Biochemist: The target is a bacterial aminomethyltransferase C-terminal domain-containing protein: MLRKIRDEGPSRKLAAFSMIGRGIPRHGYVISDGQNAIGEVSSGGPSPTLDMNIGMGYVPIEYSTLGSTIFIEIRGRPVEAKVTTLPFYTRRRNA

The starting antibody Fv, numbered sequentially along each chain, is: VH: EVQLVESGGGLVKPGGSLKLSCTASGFTFSDYEMSWVRQTPEKRLEWVAFIIASGRFSYYPDTVKGRFTISRDNAENTLYLQMSSLKSEDTAIYYCARSNSYAMDYWGLGTTLTVSS VL: DIQMTQSPSSLSASLGGRVTITCKASQDIDGELAWYQHKPGKGPRLLIHYTNYLEPGIPSRFSGSGSGRDYSFSISNLEPEDVATYYCLQDDDGPSFGAGTKLELK

This is the structural model for those sequences.
Amino acid sequence: MLRKIRDEGPSRKLAAFSMIGRGIPRHGYVISDGQNAIGEVSSGGPSPTLDMNIGMGYVPIEYSTLGSTIFIEIRGRPVEAKVTTLPFYTRRRNA
Amino acid sequence: EVQLVESGGGLVKPGGSLKLSCTASGFTFSDYEMSWVRQTPEKRLEWVAFIIASGRFSYYPDTVKGRFTISRDNAENTLYLQMSSLKSEDTAIYYCARSNSYAMDYWGLGTTLTVSS
Amino acid sequence: DIQMTQSPSSLSASLGGRVTITCKASQDIDGELAWYQHKPGKGPRLLIHYTNYLEPGIPSRFSGSGSGRDYSFSISNLEPEDVATYYCLQDDDGPSFGAGTKLELK
């Protein structure tokens, strides 16, 4: 417990996010604040039911506030994403 | 309903300047990335610029970099394209487009720029 | 930059028929390809994203397939409103479009 905090810097949390900009978050993509790397995508992909691209990744706790902006580095570009709650229910897409 | 209305097109001589506007309604403008895409007389579609939702970053192809500036006013729900050093190859219909996380899902009707001597 | 080679440049087909349009990317785009319909006097209309995800309100007679560099778009049971120009789009490091395919009815 204590060794985790020292070895990895600030405490980290698994954050869910939805993409604002165009792109699919994929495992291993860098998460940034627009300038500096802050984490890494653990999983992601299209959600036809939510009609958006979504993902999850570990970030320092200060970057995990619901509704806040993070960036996913997709092929050299920081692409905006918004931190969301973990999805426990997938809403059915109409039509 | 989502609406995007472009304006500001016209006839300009080579080397001239022109500013396009796009007024958005029917959605929360500040939540969306916005783009300018043009259709040339040869019916080719070419990306011209895009700007992220916050306005923090903007992107351009080499063909317009240094001559065109995309900007947005999130308080006025308006997207802009400032064009300078215009060339005849910039003649096109210019479309304003909204992007969701996977595609440009709504486009305006376009505004026409003609660059001619 | 990724180049998209779209073919054919034009098609003529009968009502109720089926057409297929192809796009080949200059590199692997991992399924990140969209299809647009464009009619004169209107803005382009998104039909399909991520290879085969049909947009809300688009009839199921429109379909897409493909992987890697090679992608296809098909319209079955052609109707008069399908007369348009169709474009593929990849949205990687700067969006790029195919040259377009003009569809006409016989």

Structural biologist: All structures here are modelled, so every effect on binding is a prediction rather than a measurement.

Biochemist: VL Y53 rests on target P46 and P48, and VL D92 forms a salt bridge with target R75. Would the Y53W/D92Y mutant bind better or worse?

Structural biologist: Better, by prediction, so it becomes the parent sequence. W53 also covers target S47. Y92 trades the salt bridge for packing and a backbone hydrogen bond with R75, which VL D93 now touches too. Broader aromatic contact may help at either site.

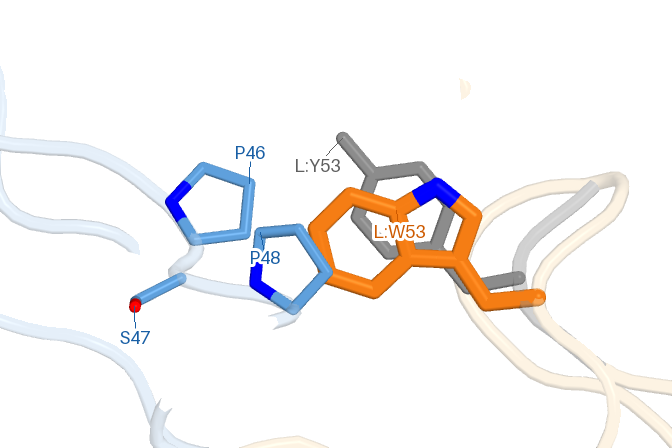
VL Y53W beside target P46, S47 and P48, with the old side chain gray, the new one orange and the target blue. The close-ups each come from a single predicted structure, whose polar contacts are dashed; the text follows the consensus of the predictions, so the two can differ.

Biochemist: VH Y59 lies against target R77, and VL Y50 against target I24 and P46. With Y59A/Y50G, would binding get stronger?

Structural biologist: No, it is predicted to weaken greatly. Neither replacement keeps a steady contact, and other VH contacts go too. Removing both rings probably leaves too little packing.

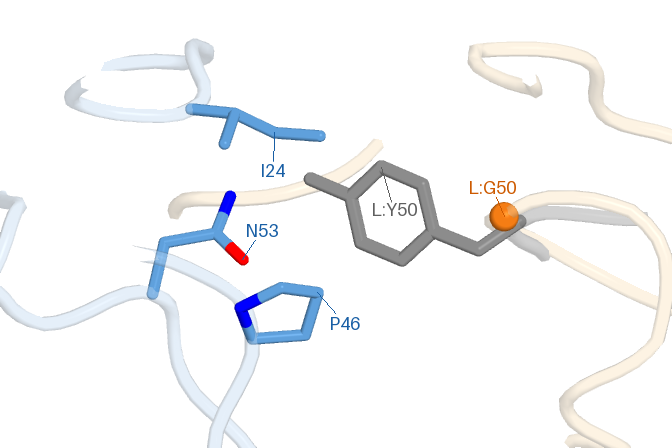
VL Y50G with target I24, P46 and N53.

Biochemist: VH Y102 hydrogen-bonds to target D51, while VL E32 touches target I24 and pairs with R26 and R75. How would Y102Q/E32W change the interaction?

Structural biologist: It is expected to weaken it. Q102 bonds to target M52 and N53 instead, and W32 meets G23 and I24. The new contacts apparently cannot replace the D51 bond and the salt bridges.

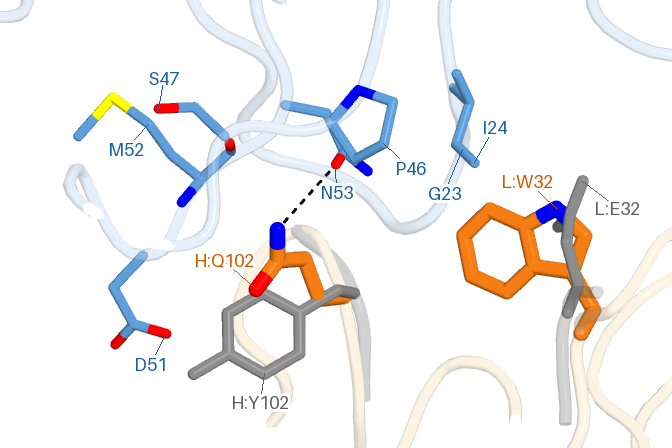
VH Y102Q and VL E32W with target G23, I24, P46, S47, D51, M52 and N53.

Biochemist: VH S101 touches target M19 and hydrogen-bonds with G23 and N53; VL Y92 lies on target R75. Is S101G/Y92D better or worse?

Structural biologist: Far worse in the prediction, with no reliable bound arrangement. Glycine removes the hydroxyl and may loosen the loop, but the loss of Y92 could also be responsible.

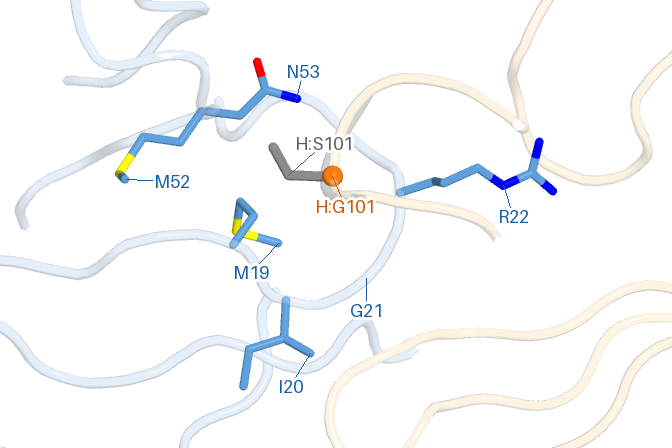
VH S101G with target M19, I20, G21, R22, M52 and N53.

Biochemist: VH F57 contacts target G34, F71 and P78, and VL W53 covers target P46 to P48. Would F57M/W53V bind more strongly?

Structural biologist: No, predicted binding drops sharply. M57 keeps the same partners, although nearby VH S54 and R56 lose their hydrogen bonds. V53 has no steady contact, presumably being too short to reach the prolines.

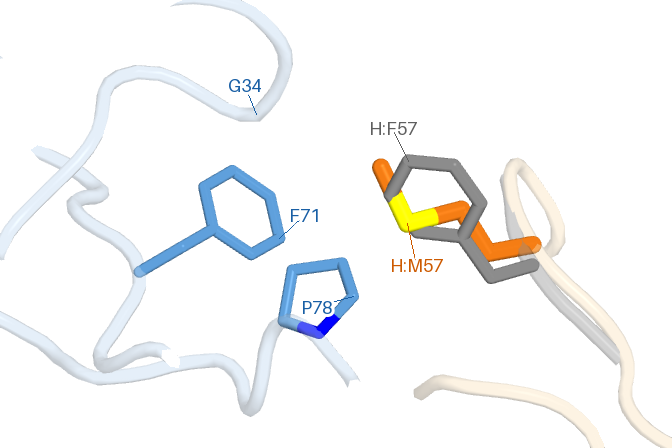
VH F57M with target G34, F71 and P78.

Biochemist: VH R56 bonds to the backbone of target D33 and touches G34; VL E32 pairs with target R26 and R75. What would R56Y/E32M do?

Structural biologist: It would weaken modelled binding. Y56 finds no lasting partner, and M32 packs against target G23 and I24 without salt bridges. Both replacements tried for E32 suggest that its charge matters, though neither comes alone.

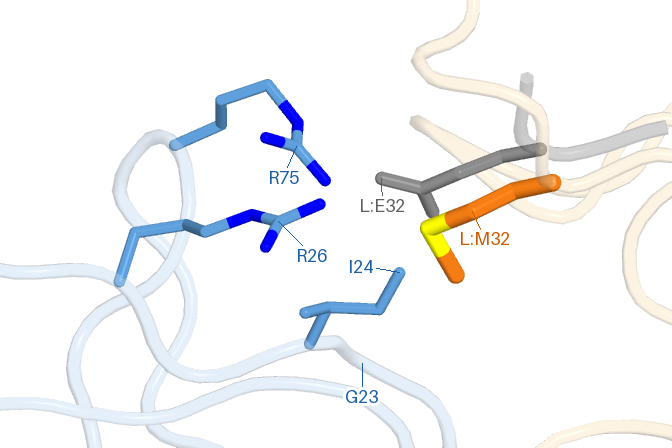
VL E32M with target G23, I24, R26 and R75.

Biochemist: VH Y102 bonds to target D51, and VL Y50 spans target I24 and P46. Would Y102R/Y50I bind better or worse?

Structural biologist: Neither; the prediction is about the same, and the parent sequence stays. R102 forms a salt bridge with D51, while I50 keeps only P46. Both may be tolerated, or a gain may offset a loss.

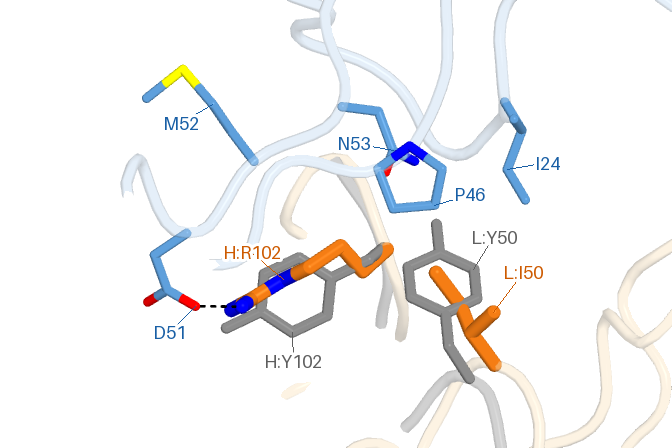
VH Y102R and VL Y50I with target I24, P46, D51, M52 and N53.

Biochemist: VH S54 hydrogen-bonds to target E80 through backbone and side chain, while VH N100 only grazes target I20 to R22. Does S54R/N100D strengthen binding?

Structural biologist: No, it is predicted to weaken it. R54 bonds to target T69 and merely leans on E80, while D100 stays marginal. Serine's close hydrogen bonding seems more useful here than an opposite charge.

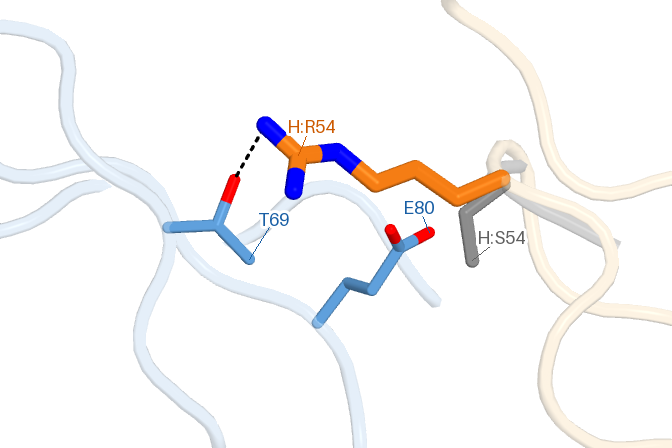
VH S54R with target T69 and E80.

Biochemist: At those same VH positions, how would S54D/N100V change things?

Structural biologist: Computed binding weakens. D54 puts a negative charge beside target E80, and V100 makes only glancing contact. Losing serine's bonds is a likely cost in both mutants, here compounded by repulsion.

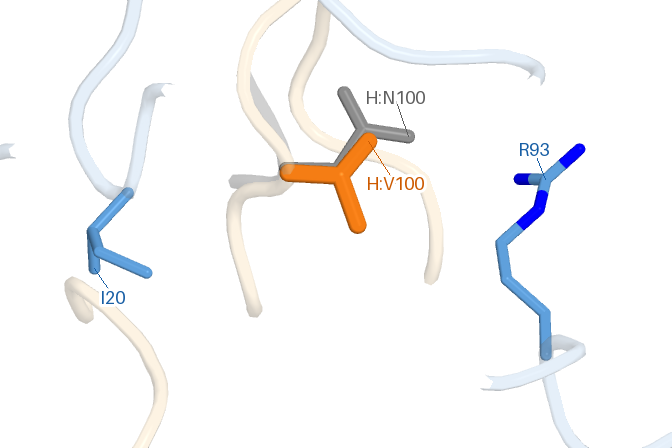
VH N100V with target I20 and R93.

Biochemist: VL Y50 sits on target I24 and P46, and VL Y92 on target R75. Is Y50D/Y92Q better or worse?

Structural biologist: Far worse by prediction, without a convincing docked structure. Both rings are gone, and aspartate probably suits that nonpolar patch poorly.

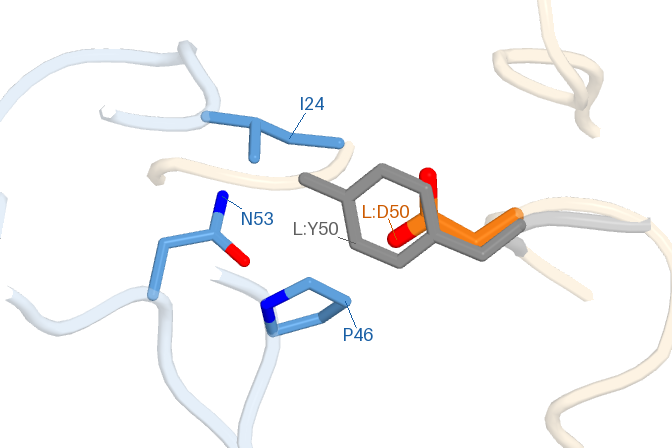
VL Y50D laid onto the parent's pose, with target I24, P46 and N53.

Biochemist: VH I52 packs against target F71 and E80, and VL Y50 against target I24 and P46. Would I52F/Y50P tighten binding?

Structural biologist: No, it is predicted to be much weaker, and the model settles on no dependable complex. Phenylalanine might crowd its site, or proline might distort the VL loop.

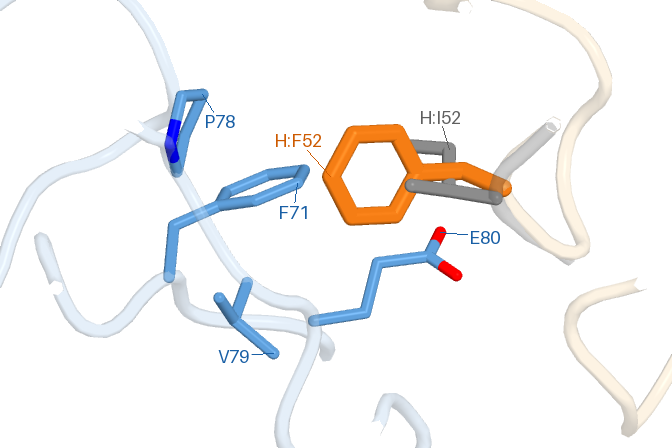
VH I52F laid onto the parent's pose, with target F71, P78, V79 and E80.

Biochemist: VH I52 has those same partners, while VL E55 has no steady contact. How would I52L/E55Q affect the interaction?

Structural biologist: It is predicted to strengthen it, making this the parent sequence. L52 keeps the same neighbours and Q55 still has none, so contacts don't explain the gain. E55 lies near target D51 in the starting model, so removing its charge might ease repulsion.

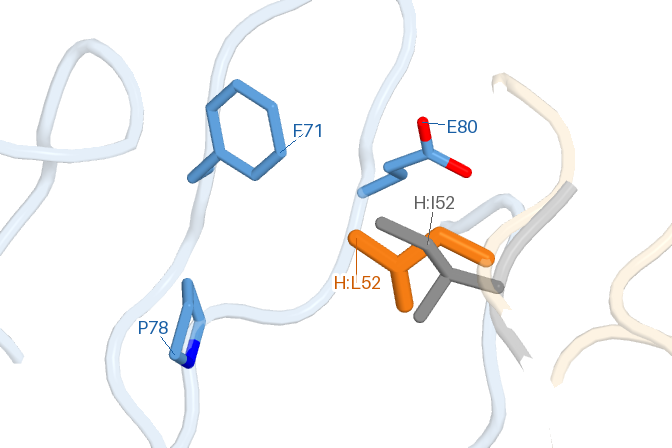
VH I52L with target F71, P78 and E80.

Biochemist: VH R56 now contacts target D33, G34 and F71, and VH Y59 rests on target R77. Would R56S/Y59S do better or worse?

Structural biologist: Much worse, the prediction says. Neither serine holds a contact, and VH F57 loses target G34. A new salt bridge from VH E33 to target R77 apparently cannot make up for the lost reach.

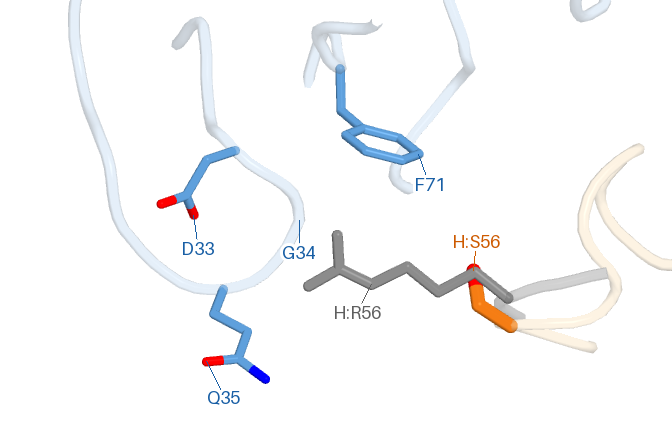
VH R56S with target D33, G34, Q35 and F71.

Biochemist: VH D31 brushes target I20, and VL P95 brushes target R22. With D31H/P95K, does binding get stronger?

Structural biologist: No, predicted binding falls steeply, with no trustworthy placement. Such slight contacts don't explain that. Proline may shape its loop, and D31 pairs with target K82 in the starting model.

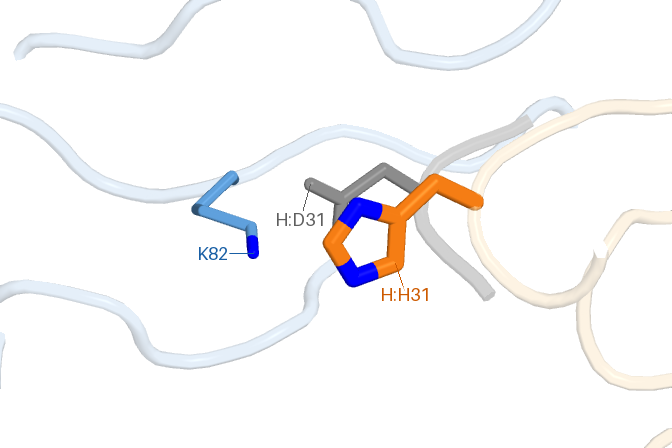
VH D31H with target K82.

Biochemist: Neither VH D105 nor VL G31 touches the target steadily. What would D105N/G31K do?

Structural biologist: It is expected to strengthen binding and becomes the parent sequence. Neither new residue makes steady contact, though VH M104 now packs against target R22. The effect may be indirect, through loop shape or overall charge.

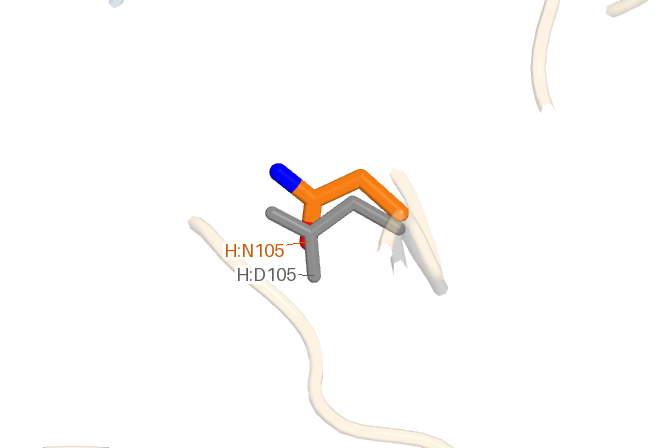
VH D105N, with no target residue close enough to draw.

Biochemist: VL Y50 still covers target I24 and P46, and VL Y92 target R75. Is Y50I/Y92D better or worse?

Structural biologist: Far worse in the model. I50 keeps only P46, D92 regains its salt bridge, and packing thins elsewhere. Since Y50I is tolerated alongside VH Y102R, suspicion falls on losing Y92, though the backgrounds differ.

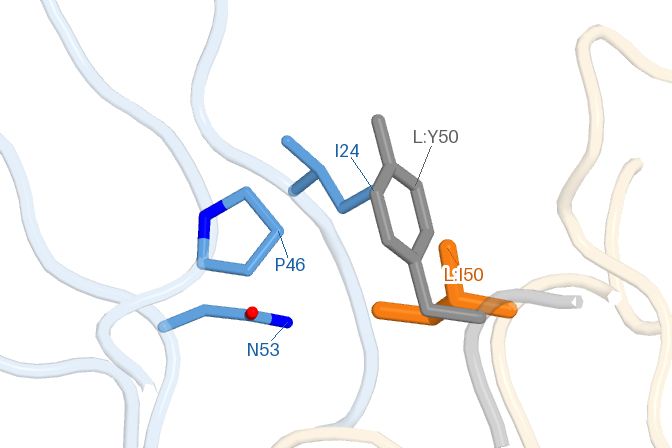
VL Y50I with target I24, P46 and N53.

Biochemist: VH S54 bonds to target E80, and VL D91 forms a salt bridge with target R22. Would S54K/D91P bind more strongly?

Structural biologist: No, predicted binding is far weaker, and no credible complex emerges. Lysine probably cannot reproduce serine's bonds, while proline removes R22's charged partner and may bend the loop.

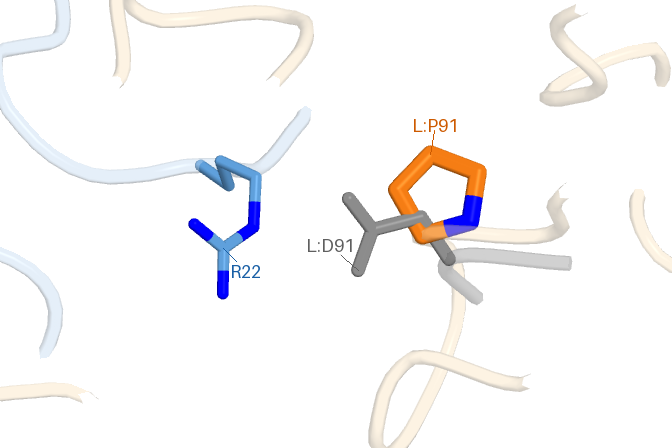
VL D91P laid onto the parent's pose, with target R22.

Biochemist: Which design is best overall?

Structural biologist: The one carrying VH I52L/D105N and VL G31K/Y53W/E55Q/D92Y. It is predicted to bind far better than the start, with a confidently modelled interface: VH: EVQLVESGGGLVKPGGSLKLSCTASGFTFSDYEMSWVRQTPEKRLEWVAFILASGRFSYYPDTVKGRFTISRDNAENTLYLQMSSLKSEDTAIYYCARSNSYAMNYWGLGTTLTVSS VL: DIQMTQSPSSLSASLGGRVTITCKASQDIDKELAWYQHKPGKGPRLLIHYTNWLQPGIPSRFSGSGSGRDYSFSISNLEPEDVATYYCLQDYDGPSFGAGTKLELK

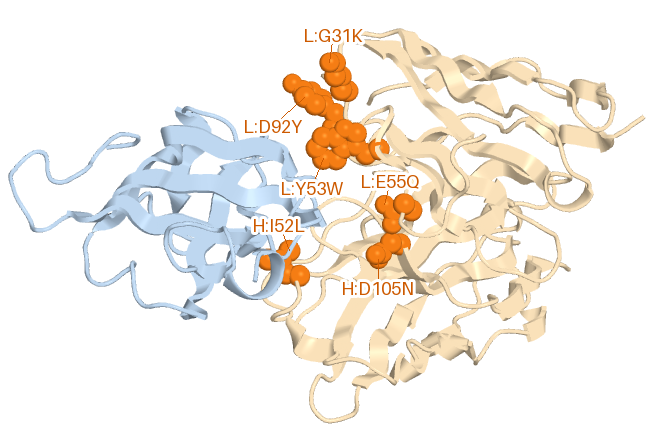
The final complex, with the target pale blue, the binder pale orange and the substituted side chains as orange spheres.

Biochemist: So what does this target want from a binder?

Structural biologist: The predictions favor acids facing its arginines: VH E33 and VL D91 at R22, VL D30 and E32 at R26, and E32 also at R75. They favor aromatic packing from VL Y50 and W53 over target I24 and P46 to P48, VL Y92 on target R75, and VH F57 and Y59 around target P78 and R77, with aliphatic VH L52 against target F71.

Small hydrogen-bonding serines suit VH 54 and 101, facing target E80 and N53. The long VH R56 reaches the backbone of target D33, and tyrosine or perhaps arginine at VH 102 meets target D51.

They disfavor trimming the aromatics to small residues, neutralizing VL E32, charging VH 54, and putting proline at VL 50 or 91. Because every substitution comes paired, each of these preferences remains an inference.